# Designing an antibody against an AraC family regulator

A charged protein surface is comfortable in water, and a binder that covers it must make up for the water it displaces. The site considered here, on an AraC family transcriptional regulator from Enterobacteriaceae, poses that problem on a largely helical surface where long, flexible, charged side chains mingle with nonpolar ones.

Target sequence: SPEAIKNSLAVAFLTKIIYQWICLMHAVGKKDPQRRQIEKLIATLHASLQQRWSVADMAATIPCSEAWLRRLFLRYTGKTPKEYYLNARLDLALSLLKQ

Starting antibody Fv, heavy-chain and light-chain variable domains: VH: EVQLVESGGGLVQPGGSLRLSCAASGFTIDDYLIHWVRQAPGKGLEWVGWIDPYSGETDYADSVKGRFTISADTSKNTAYLQMNSLRAEDTAVYYCARDAGYIDYWGQGTLVTVSS VL: DIQMTQSPSSLSASVGDRVTITCRASQDESYYRAWYQQKPGKAPKLLIYSASNRASGVPSRFSGSGSGTDFTLTISSLQPEDFATYYCQQESEKTFTFGQGTKVEIK

Backbone model:
Amino acid sequence: SPEAIKNSLAVAFLTKIIYQWICLMHAVGKKDPQRRQIEKLIATLHASLQQRWSVADMAATIPCSEAWLRRLFLRYTGKTPKEYYLNARLDLALSLLKQ
Amino acid sequence: EVQLVESGGGLVQPGGSLRLSCAASGFTIDDYLIHWVRQAPGKGLEWVGWIDPYSGETDYADSVKGRFTISADTSKNTAYLQMNSLRAEDTAVYYCARDAGYIDYWGQGTLVTVSS
Amino acid sequence: DIQMTQSPSSLSASVGDRVTITCRASQDESYYRAWYQQKPGKAPKLLIYSASNRASGVPSRFSGSGSGTDFTLTISSLQPEDFATYYCQQESEKTFTFGQGTKVEIK
């Protein structure tokens, strides 16, 4: 059914992110704490894409300033936090529609 | 094309003031940190400070704190360095630079000479 | 603040030589490393960011490596256009620090 497929895609997507997170945490724990902070936030965003997230909300989770968050997102994702988040929501919506 | 163009350099007496401009084109400065970095003649690079034009947050090197102020006007896509209480050791070429998670583009620099 | 020491302060080498420039930070708290090239009369240009990633358009003969307080820039086969001064850069939190520079002269 369409509902079963959507659930399977959501589980696969989250599983991929969790796995990537675990691998990055092991590699990053000695090398780049800032990358670890950003990857943690990204995992949280993907787990709650329905929730409204402002840039201020994102910065508070680390915590850090909005200026520093923007810089770190550009460094590790190539996108601002807002741009990253909106694209992630769009990608999820498009993925569900392609079923 | 990404460009940064500094202006406003010149000769100024010790104790004087000068304001530098960093006009950006090919990108919107709201999305990036903007740095000021200076280089005394024949010397190395010295970081001066940065601004996040989106939030207005700034930070400065200890050598210039209290004397220099970085600001931005996002409607003009321009950052500024206000330099007060200038000293001979502030003589340098002043660069502005864009930070997209790392400093990727630099302007051509503008020379500030502090001399009697 | 992080203190940065580059070595050597200058060097002279022949085309084709392997050149290594070393940067030592005073504290093992730096999480970002970059290398810049500056030719006389020009603005600096980014070569290496995040310790080992080459910036766009940078030839493969340039590489960065190292960890902790010591890291290096290597030019595997020096070319005439590599005559320049090279700077390392680190950040700690919101503070940015450059090394003193290494001048590379080519015969």

All structures and binding changes below are predictions from a computational model, not laboratory observations. Residues are numbered sequentially along each chain rather than by an antibody convention. Each mutant is made from, and compared with, the best design so far, called the baseline.

## 1. Light-chain Glu91 to Gln

Does this edit help or hurt binding?

Prediction: It hurts. In the baseline, Glu91 of the binding loop CDR-L3 forms salt bridges with target Arg71 and Arg75. Glutamine has nearly the same shape but no charge, and the mutant cannot be placed reliably on the target. The arginine pair probably needs a negative partner, and Glu91 stays.

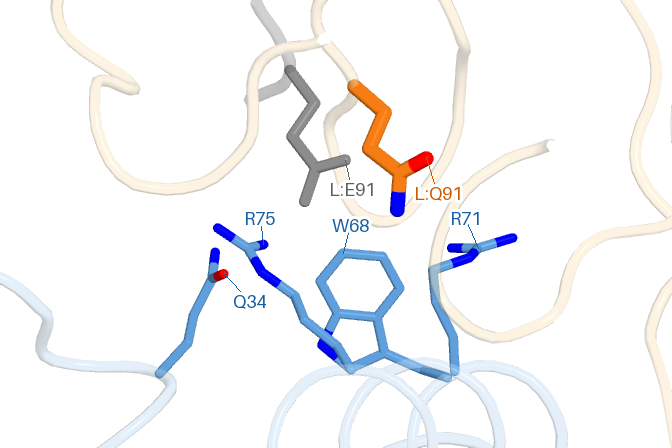
Light-chain Glu91 to Gln near target Gln34, Trp68, Arg71 and Arg75, with the old side chain gray, the new one orange and target residues blue. Here and below, any dashes link polar atoms that lie close in one sampled model; the discussion ignores those that don't recur across predictions.

## 2. Light-chain Tyr32 to Phe

Which way does this edit shift affinity?

Prediction: Neither way; affinity is likely about the same. This CDR-L1 ring rests against target Arg75 with or without its hydroxyl, which suggests that the hydroxyl adds little in this pose. Light-chain Lys94 loses its contact with target Trp68 at no evident cost. The baseline keeps tyrosine.

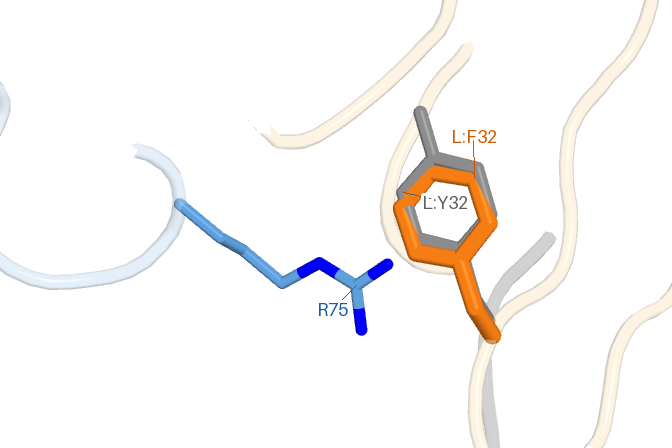
Light-chain Tyr32 to Phe beside target Arg75.

## 3. Heavy-chain Asp52 to Asn

What happens to binding in this mutant?

Prediction: It likely goes down. Asp52, in CDR-H2, lies against target Ala67 and forms a salt bridge with Arg70. With the neutral amide, no dependable pose emerges. Since the size hardly changes, the missing charge is the likely cause. The edit is dropped.

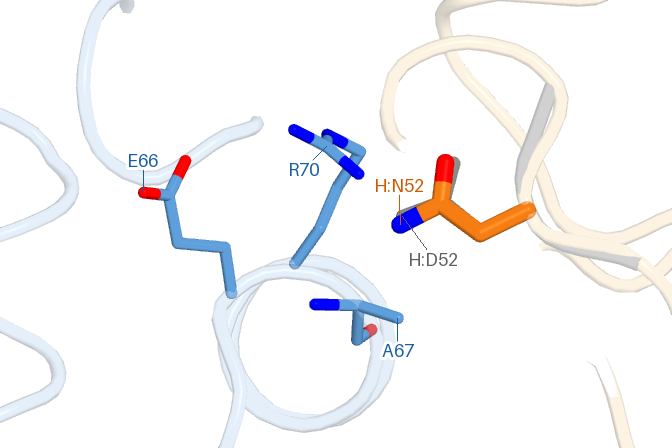
Heavy-chain Asp52 to Asn, laid onto the baseline pose near target Glu66, Ala67 and Arg70.

## 4. Light-chain Glu91 to Asp

Can you tell whether this edit improves or worsens binding?

Prediction: It improves it. Aspartate keeps the salt bridges to target Arg71 and Arg75 and also packs against Arg71. Elsewhere, heavy-chain Glu57 gains a hydrogen bond to the backbone of target Ala67, while light-chain Tyr31 and Glu93 meet target Asp32 and Cys64, respectively. The shorter acid may let the surfaces settle together while preserving the charge pairing. This mutant becomes the baseline.

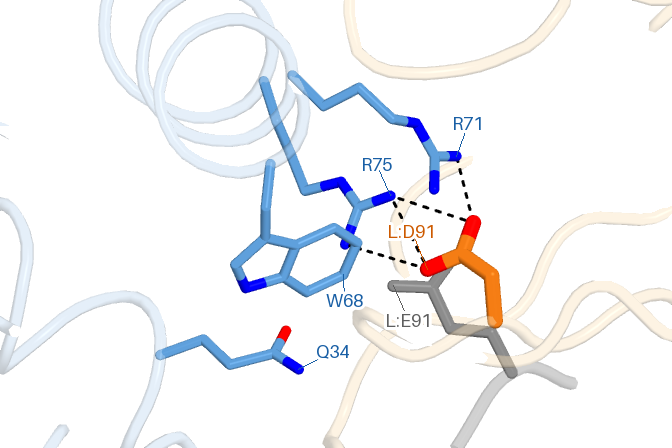
Light-chain Glu91 to Asp near target Gln34, Trp68, Arg71 and Arg75.

## 5. Light-chain Glu29 to Ile, Tyr32 to Ala and Asp91 to Asn

In which direction do these edits push binding?

Prediction: Steeply downward. In the baseline, Asp91 pairs with target Arg71 and Arg75, Tyr32 leans on Arg75, and Glu29 in CDR-L1 has no lasting contact. The mutant has no trustworthy pose. Neutralizing position 91 is a plausible cause, given mutant 1, but its effect cannot be separated from the other edits. None is kept.

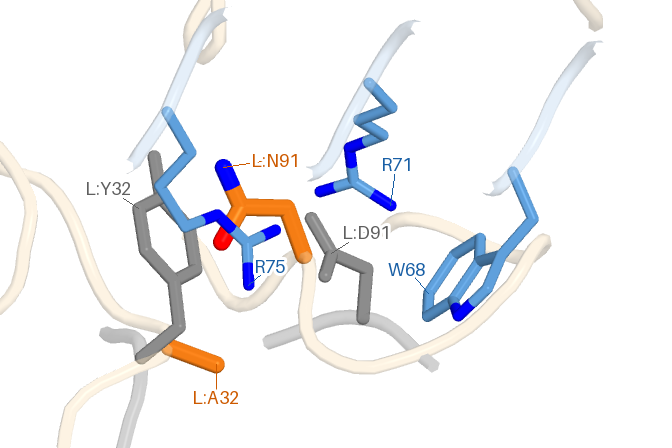
Light-chain Asp91 to Asn and Tyr32 to Ala near target Trp68, Arg71 and Arg75.

## 6. Light-chain Glu93 to Gly

True or false: this edit changes binding very little?

Prediction: False; binding deteriorates. Glu93, in CDR-L3, packs against target Cys64 and Trp68 and hydrogen-bonds to the side chain and backbone of Ser65. Glycine only grazes Trp68 and Arg71, and several contacts gained in mutant 4 disappear, although light-chain Tyr31 picks up target Gln34. Removing the side chain probably costs direct contact and may also loosen the loop. Glu93 stays.

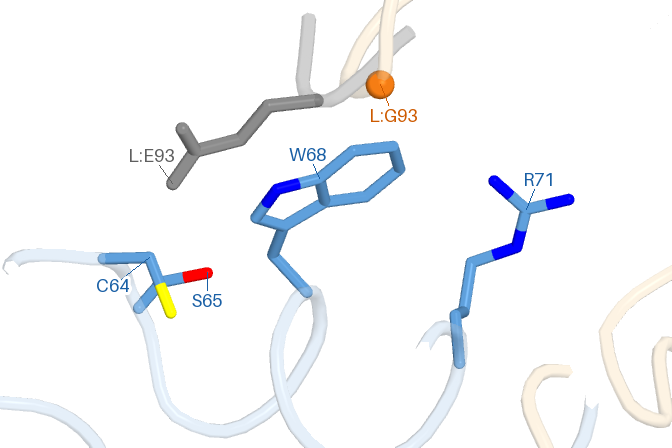
Light-chain Glu93 to Gly near target Cys64, Ser65, Trp68 and Arg71.

## 7. Light-chain Ser50 to Asp

Does this edit hurt binding or help it?

Prediction: Neither. Ser50, in CDR-L2, only brushes target Arg75. Aspartate gains a salt bridge with target Arg35 but also sits near the negative charge of target Asp32, and heavy-chain Glu57 loses its hydrogen bond to the target's Ala67 backbone. The gain and the penalties may cancel, so a new charge must be judged against all its neighbours. The baseline is unchanged.

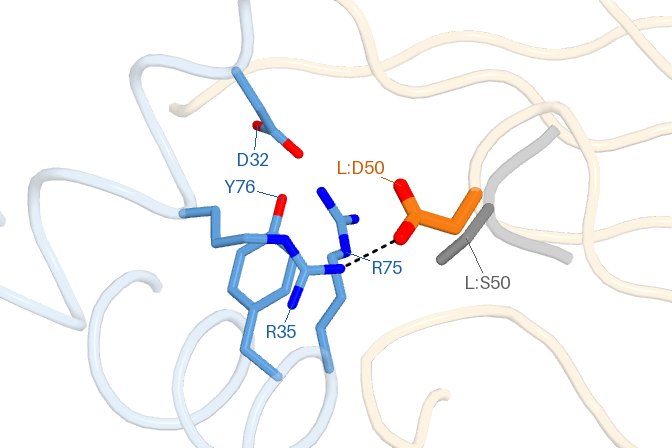
Light-chain Ser50 to Asp among target Asp32, Arg35, Arg75 and Tyr76.

## 8. Heavy-chain Asp99 to Asn

Which way would you expect this edit to shift affinity?

Prediction: Downward; affinity likely drops sharply. Asp99, in CDR-H3, packs against target Arg71 and forms a salt bridge with it. Asparagine can still make hydrogen bonds, yet the mutant finds no convincing position on the target. Arg71 appears to need this acid even with light-chain Asp91 present. Asp99 is retained.

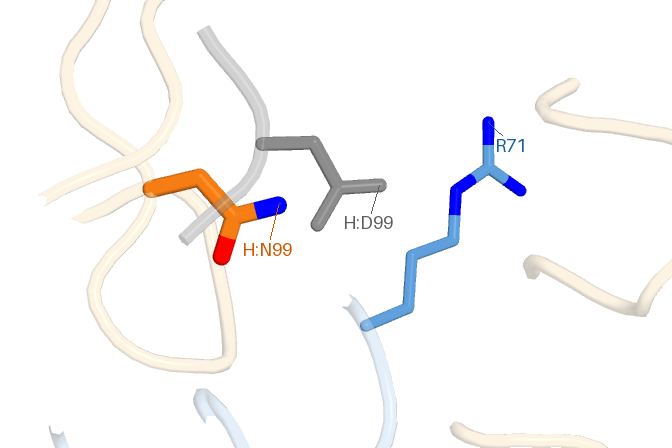
Heavy-chain Asp99 to Asn beside target Arg71.

## 9. Heavy-chain Leu33 to Tyr

What happens to binding with tyrosine here?

Prediction: It likely falls. Leu33, in CDR-H1, makes only glancing contact with target Ala67 and Arg71. Tyrosine packs against both and hydrogen-bonds to the backbone of Ala67 and Trp68. However, light-chain Asp91 and Phe96 lose their packing against Arg71, and light-chain Tyr31 leaves target Asp32. The larger ring may win its own contacts at its neighbours' expense. Leucine stays.

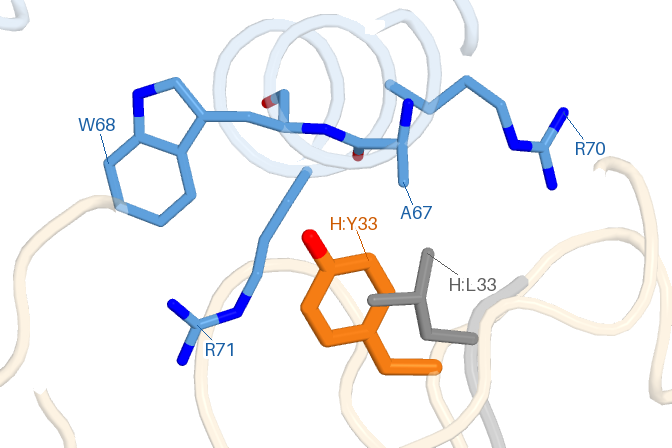
Heavy-chain Leu33 to Tyr near target Ala67, Trp68, Arg70 and Arg71.

## 10. Light-chain Asp91 to Tyr

Does this edit improve or worsen binding?

Prediction: It worsens it greatly. A bulky, neutral ring replaces the small acid bridging target Arg71 and Arg75, and the pose becomes uncertain. Lost charge would explain both this result and mutant 1, with crowding perhaps adding to the damage. Asp91 remains.

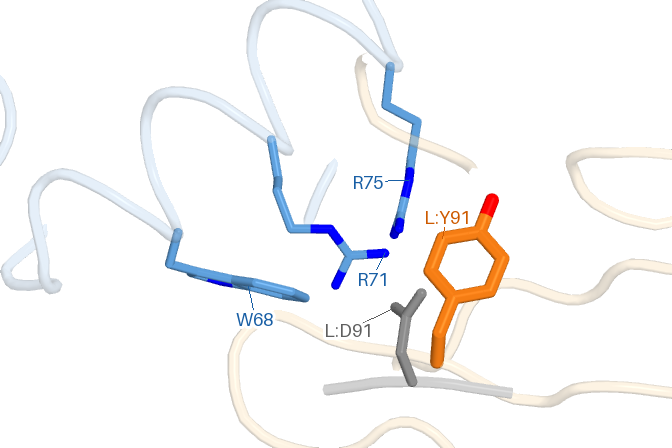
Light-chain Asp91 to Tyr, laid onto the baseline pose near target Trp68, Arg71 and Arg75.

## 11. Heavy-chain Asp52 to Arg

In which direction does this edit push binding?

Prediction: Far downward. Asp52 packs against target Ala67 and Arg70 and pairs with the latter's charge. Arginine would bring a long, positive side chain up to Arg70, and no reliable complex results. Repulsion and bulk plausibly explain why this costs more than the neutral edit in mutant 3. The baseline stands.

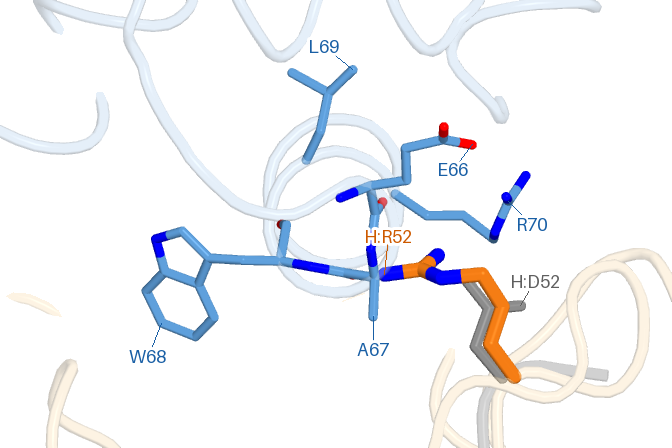
Heavy-chain Asp52 to Arg, laid onto the baseline pose near target Glu66, Ala67, Trp68, Leu69 and Arg70.

## 12. Heavy-chain Ile29 to Phe

True or false: this edit leaves binding much as it is?

Prediction: False; binding improves. Neither residue at this CDR-H1 position makes steady contact with the target. Nearby, heavy-chain Asp31 gains contact with target Thr80, while packing is lost between heavy-chain Glu57 and target Ala67, and between light-chain Asp91 and Phe96 and target Arg71. The ring may reshape the loop, but the contacts do not clearly explain the gain. This mutant becomes the baseline.

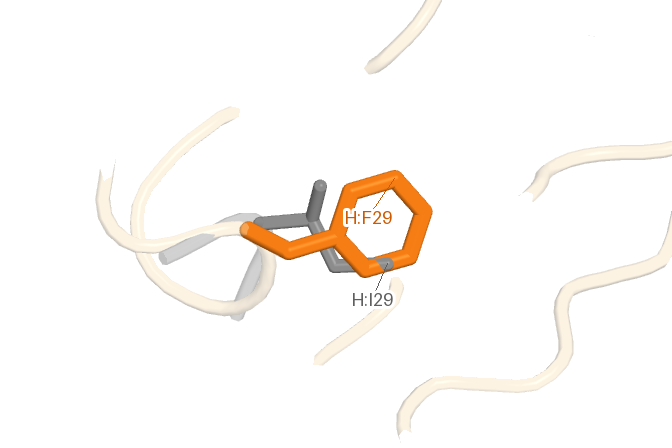
Heavy-chain Ile29 to Phe, with no target residue close enough to draw.

## 13. Light-chain Glu29 to Ile, Asp91 to Gln and Glu93 to Leu

Do these edits help or hurt binding?

Prediction: They hurt badly. Together they remove the charge that Asp91 offers target Arg71 and Arg75, the Glu93 side chain that hydrogen-bonds to target Ser65, and an acid at position 29 with no steady partner. The mutant cannot be positioned with confidence. Mutants 1 and 6 cast suspicion on positions 91 and 93, though the blame cannot be divided. All three edits are discarded.

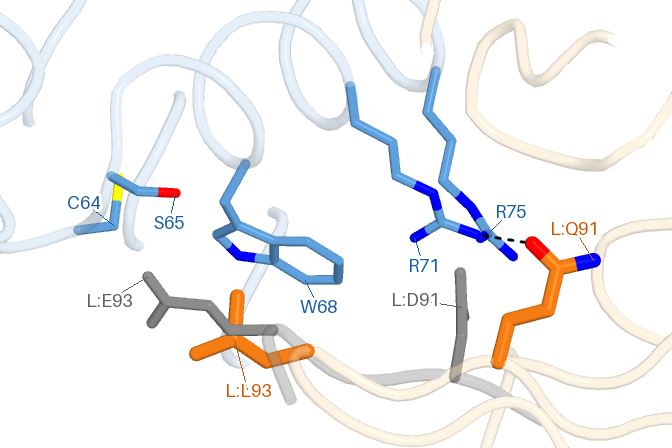
Light-chain Asp91 to Gln and Glu93 to Leu near target Cys64, Ser65, Trp68, Arg71 and Arg75.

## 14. Heavy-chain Leu33 to Phe

Which way does affinity move with this edit?

Prediction: Downward; affinity likely drops. Phenylalanine packs against target Ala67 and Arg71, as leucine does in this baseline. The backbone of heavy-chain Asp30 even gains a hydrogen bond to target Arg70, and heavy-chain Glu57 regains contact with Ala67. These contacts do not explain the loss. The baseline keeps leucine.

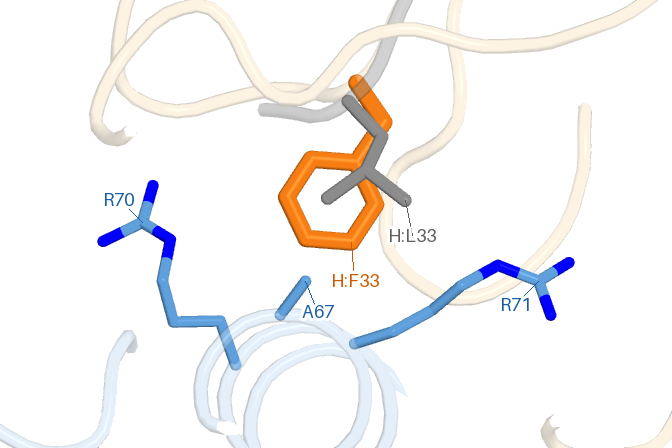
Heavy-chain Leu33 to Phe near target Ala67, Arg70 and Arg71.

## 15. Heavy-chain Leu33 to Phe, with light-chain Glu29 to Ile and Lys94 to Arg

What happens to binding in this mutant?

Prediction: It likely goes up. In CDR-L3, Lys94 has no steady contact, whereas Arg94 hydrogen-bonds to target Ser65 and lies against Trp68. Heavy-chain Phe33 reaches Trp68 as well as Ala67 and Arg71. Heavy-chain Trp50 also meets Trp68, and the heavy-chain Gly101 backbone gains a hydrogen bond to Arg71. Light-chain position 29 still lacks a steady partner, light-chain Tyr32 leaves target Arg75, and light-chain Glu93 loses target Cys64 and the Ser65 backbone.

Better enclosure of the target's Trp68 ring may explain the gain. Phe33 alone is unfavorable and the other edits are never tested singly, so the credit belongs to the combination, which becomes the baseline.

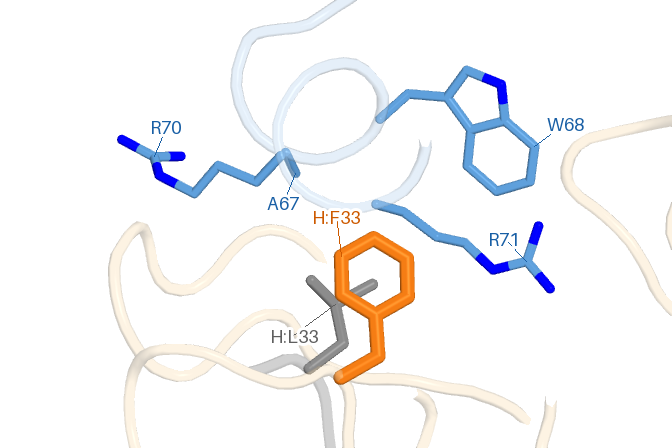
Heavy-chain Leu33 to Phe near target Ala67, Trp68, Arg70 and Arg71.

## 16. Light-chain Tyr32 to Leu

Can you tell whether this edit improves or worsens binding?

Prediction: It worsens it greatly. In this baseline, Tyr32 lies along target Asp32, Pro33 and Gln34, hydrogen-bonding to Asp32 and the Gln34 backbone. Leucine holds no steady contact, and the antibody adopts a different pose. The flat ring probably matters, since phenylalanine is tolerated in mutant 2, although that test involves different contacts and the hydroxyl may now count too. Tyrosine stays.

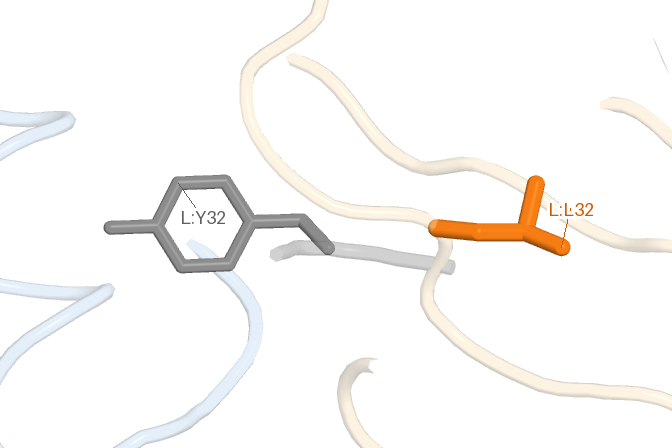
Light-chain Tyr32 to Leu, with the old binder laid onto the new pose and no target residue close enough to draw.

## The best design

Mutant 15 is the best overall and is predicted to bind far better than the start. It carries heavy-chain Ile29 to Phe and Leu33 to Phe, with light-chain Glu29 to Ile, Glu91 to Asp and Lys94 to Arg.

Final sequence: VH: EVQLVESGGGLVQPGGSLRLSCAASGFTFDDYFIHWVRQAPGKGLEWVGWIDPYSGETDYADSVKGRFTISADTSKNTAYLQMNSLRAEDTAVYYCARDAGYIDYWGQGTLVTVSS VL: DIQMTQSPSSLSASVGDRVTITCRASQDISYYRAWYQQKPGKAPKLLIYSASNRASGVPSRFSGSGSGTDFTLTISSLQPEDFATYYCQQDSERTFTFGQGTKVEIK

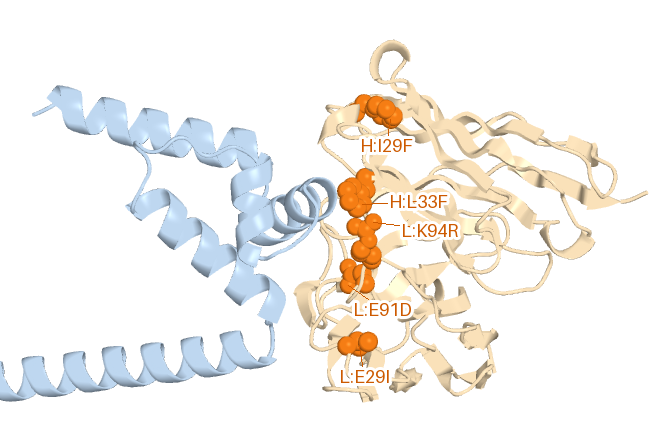
The whole final complex, with the target pale blue, the binder pale orange and side chains that differ from the start as orange spheres.

## What this target wants

Above all, the predictions favor short acids facing the target's arginines: heavy-chain Asp52 at Arg70, heavy-chain Asp99 at Arg71, and light-chain Asp91 at both Arg71 and Arg75.

Around that core, they favor an aromatic ring at light-chain position 32, glutamate over glycine at light-chain 93, and phenylalanine at heavy-chain 29, which seems to act indirectly. Heavy-chain Phe33 and light-chain Arg94 help cover target Trp68, but are supported only as a set with light-chain Ile29.

The predictions argue against neutralizing or reversing the core charges, and against placing a ring at heavy-chain 33 as a lone edit. An extra acid facing target Arg35 and Asp32 brings no expected gain, so new contacts are best weighed against what they disturb.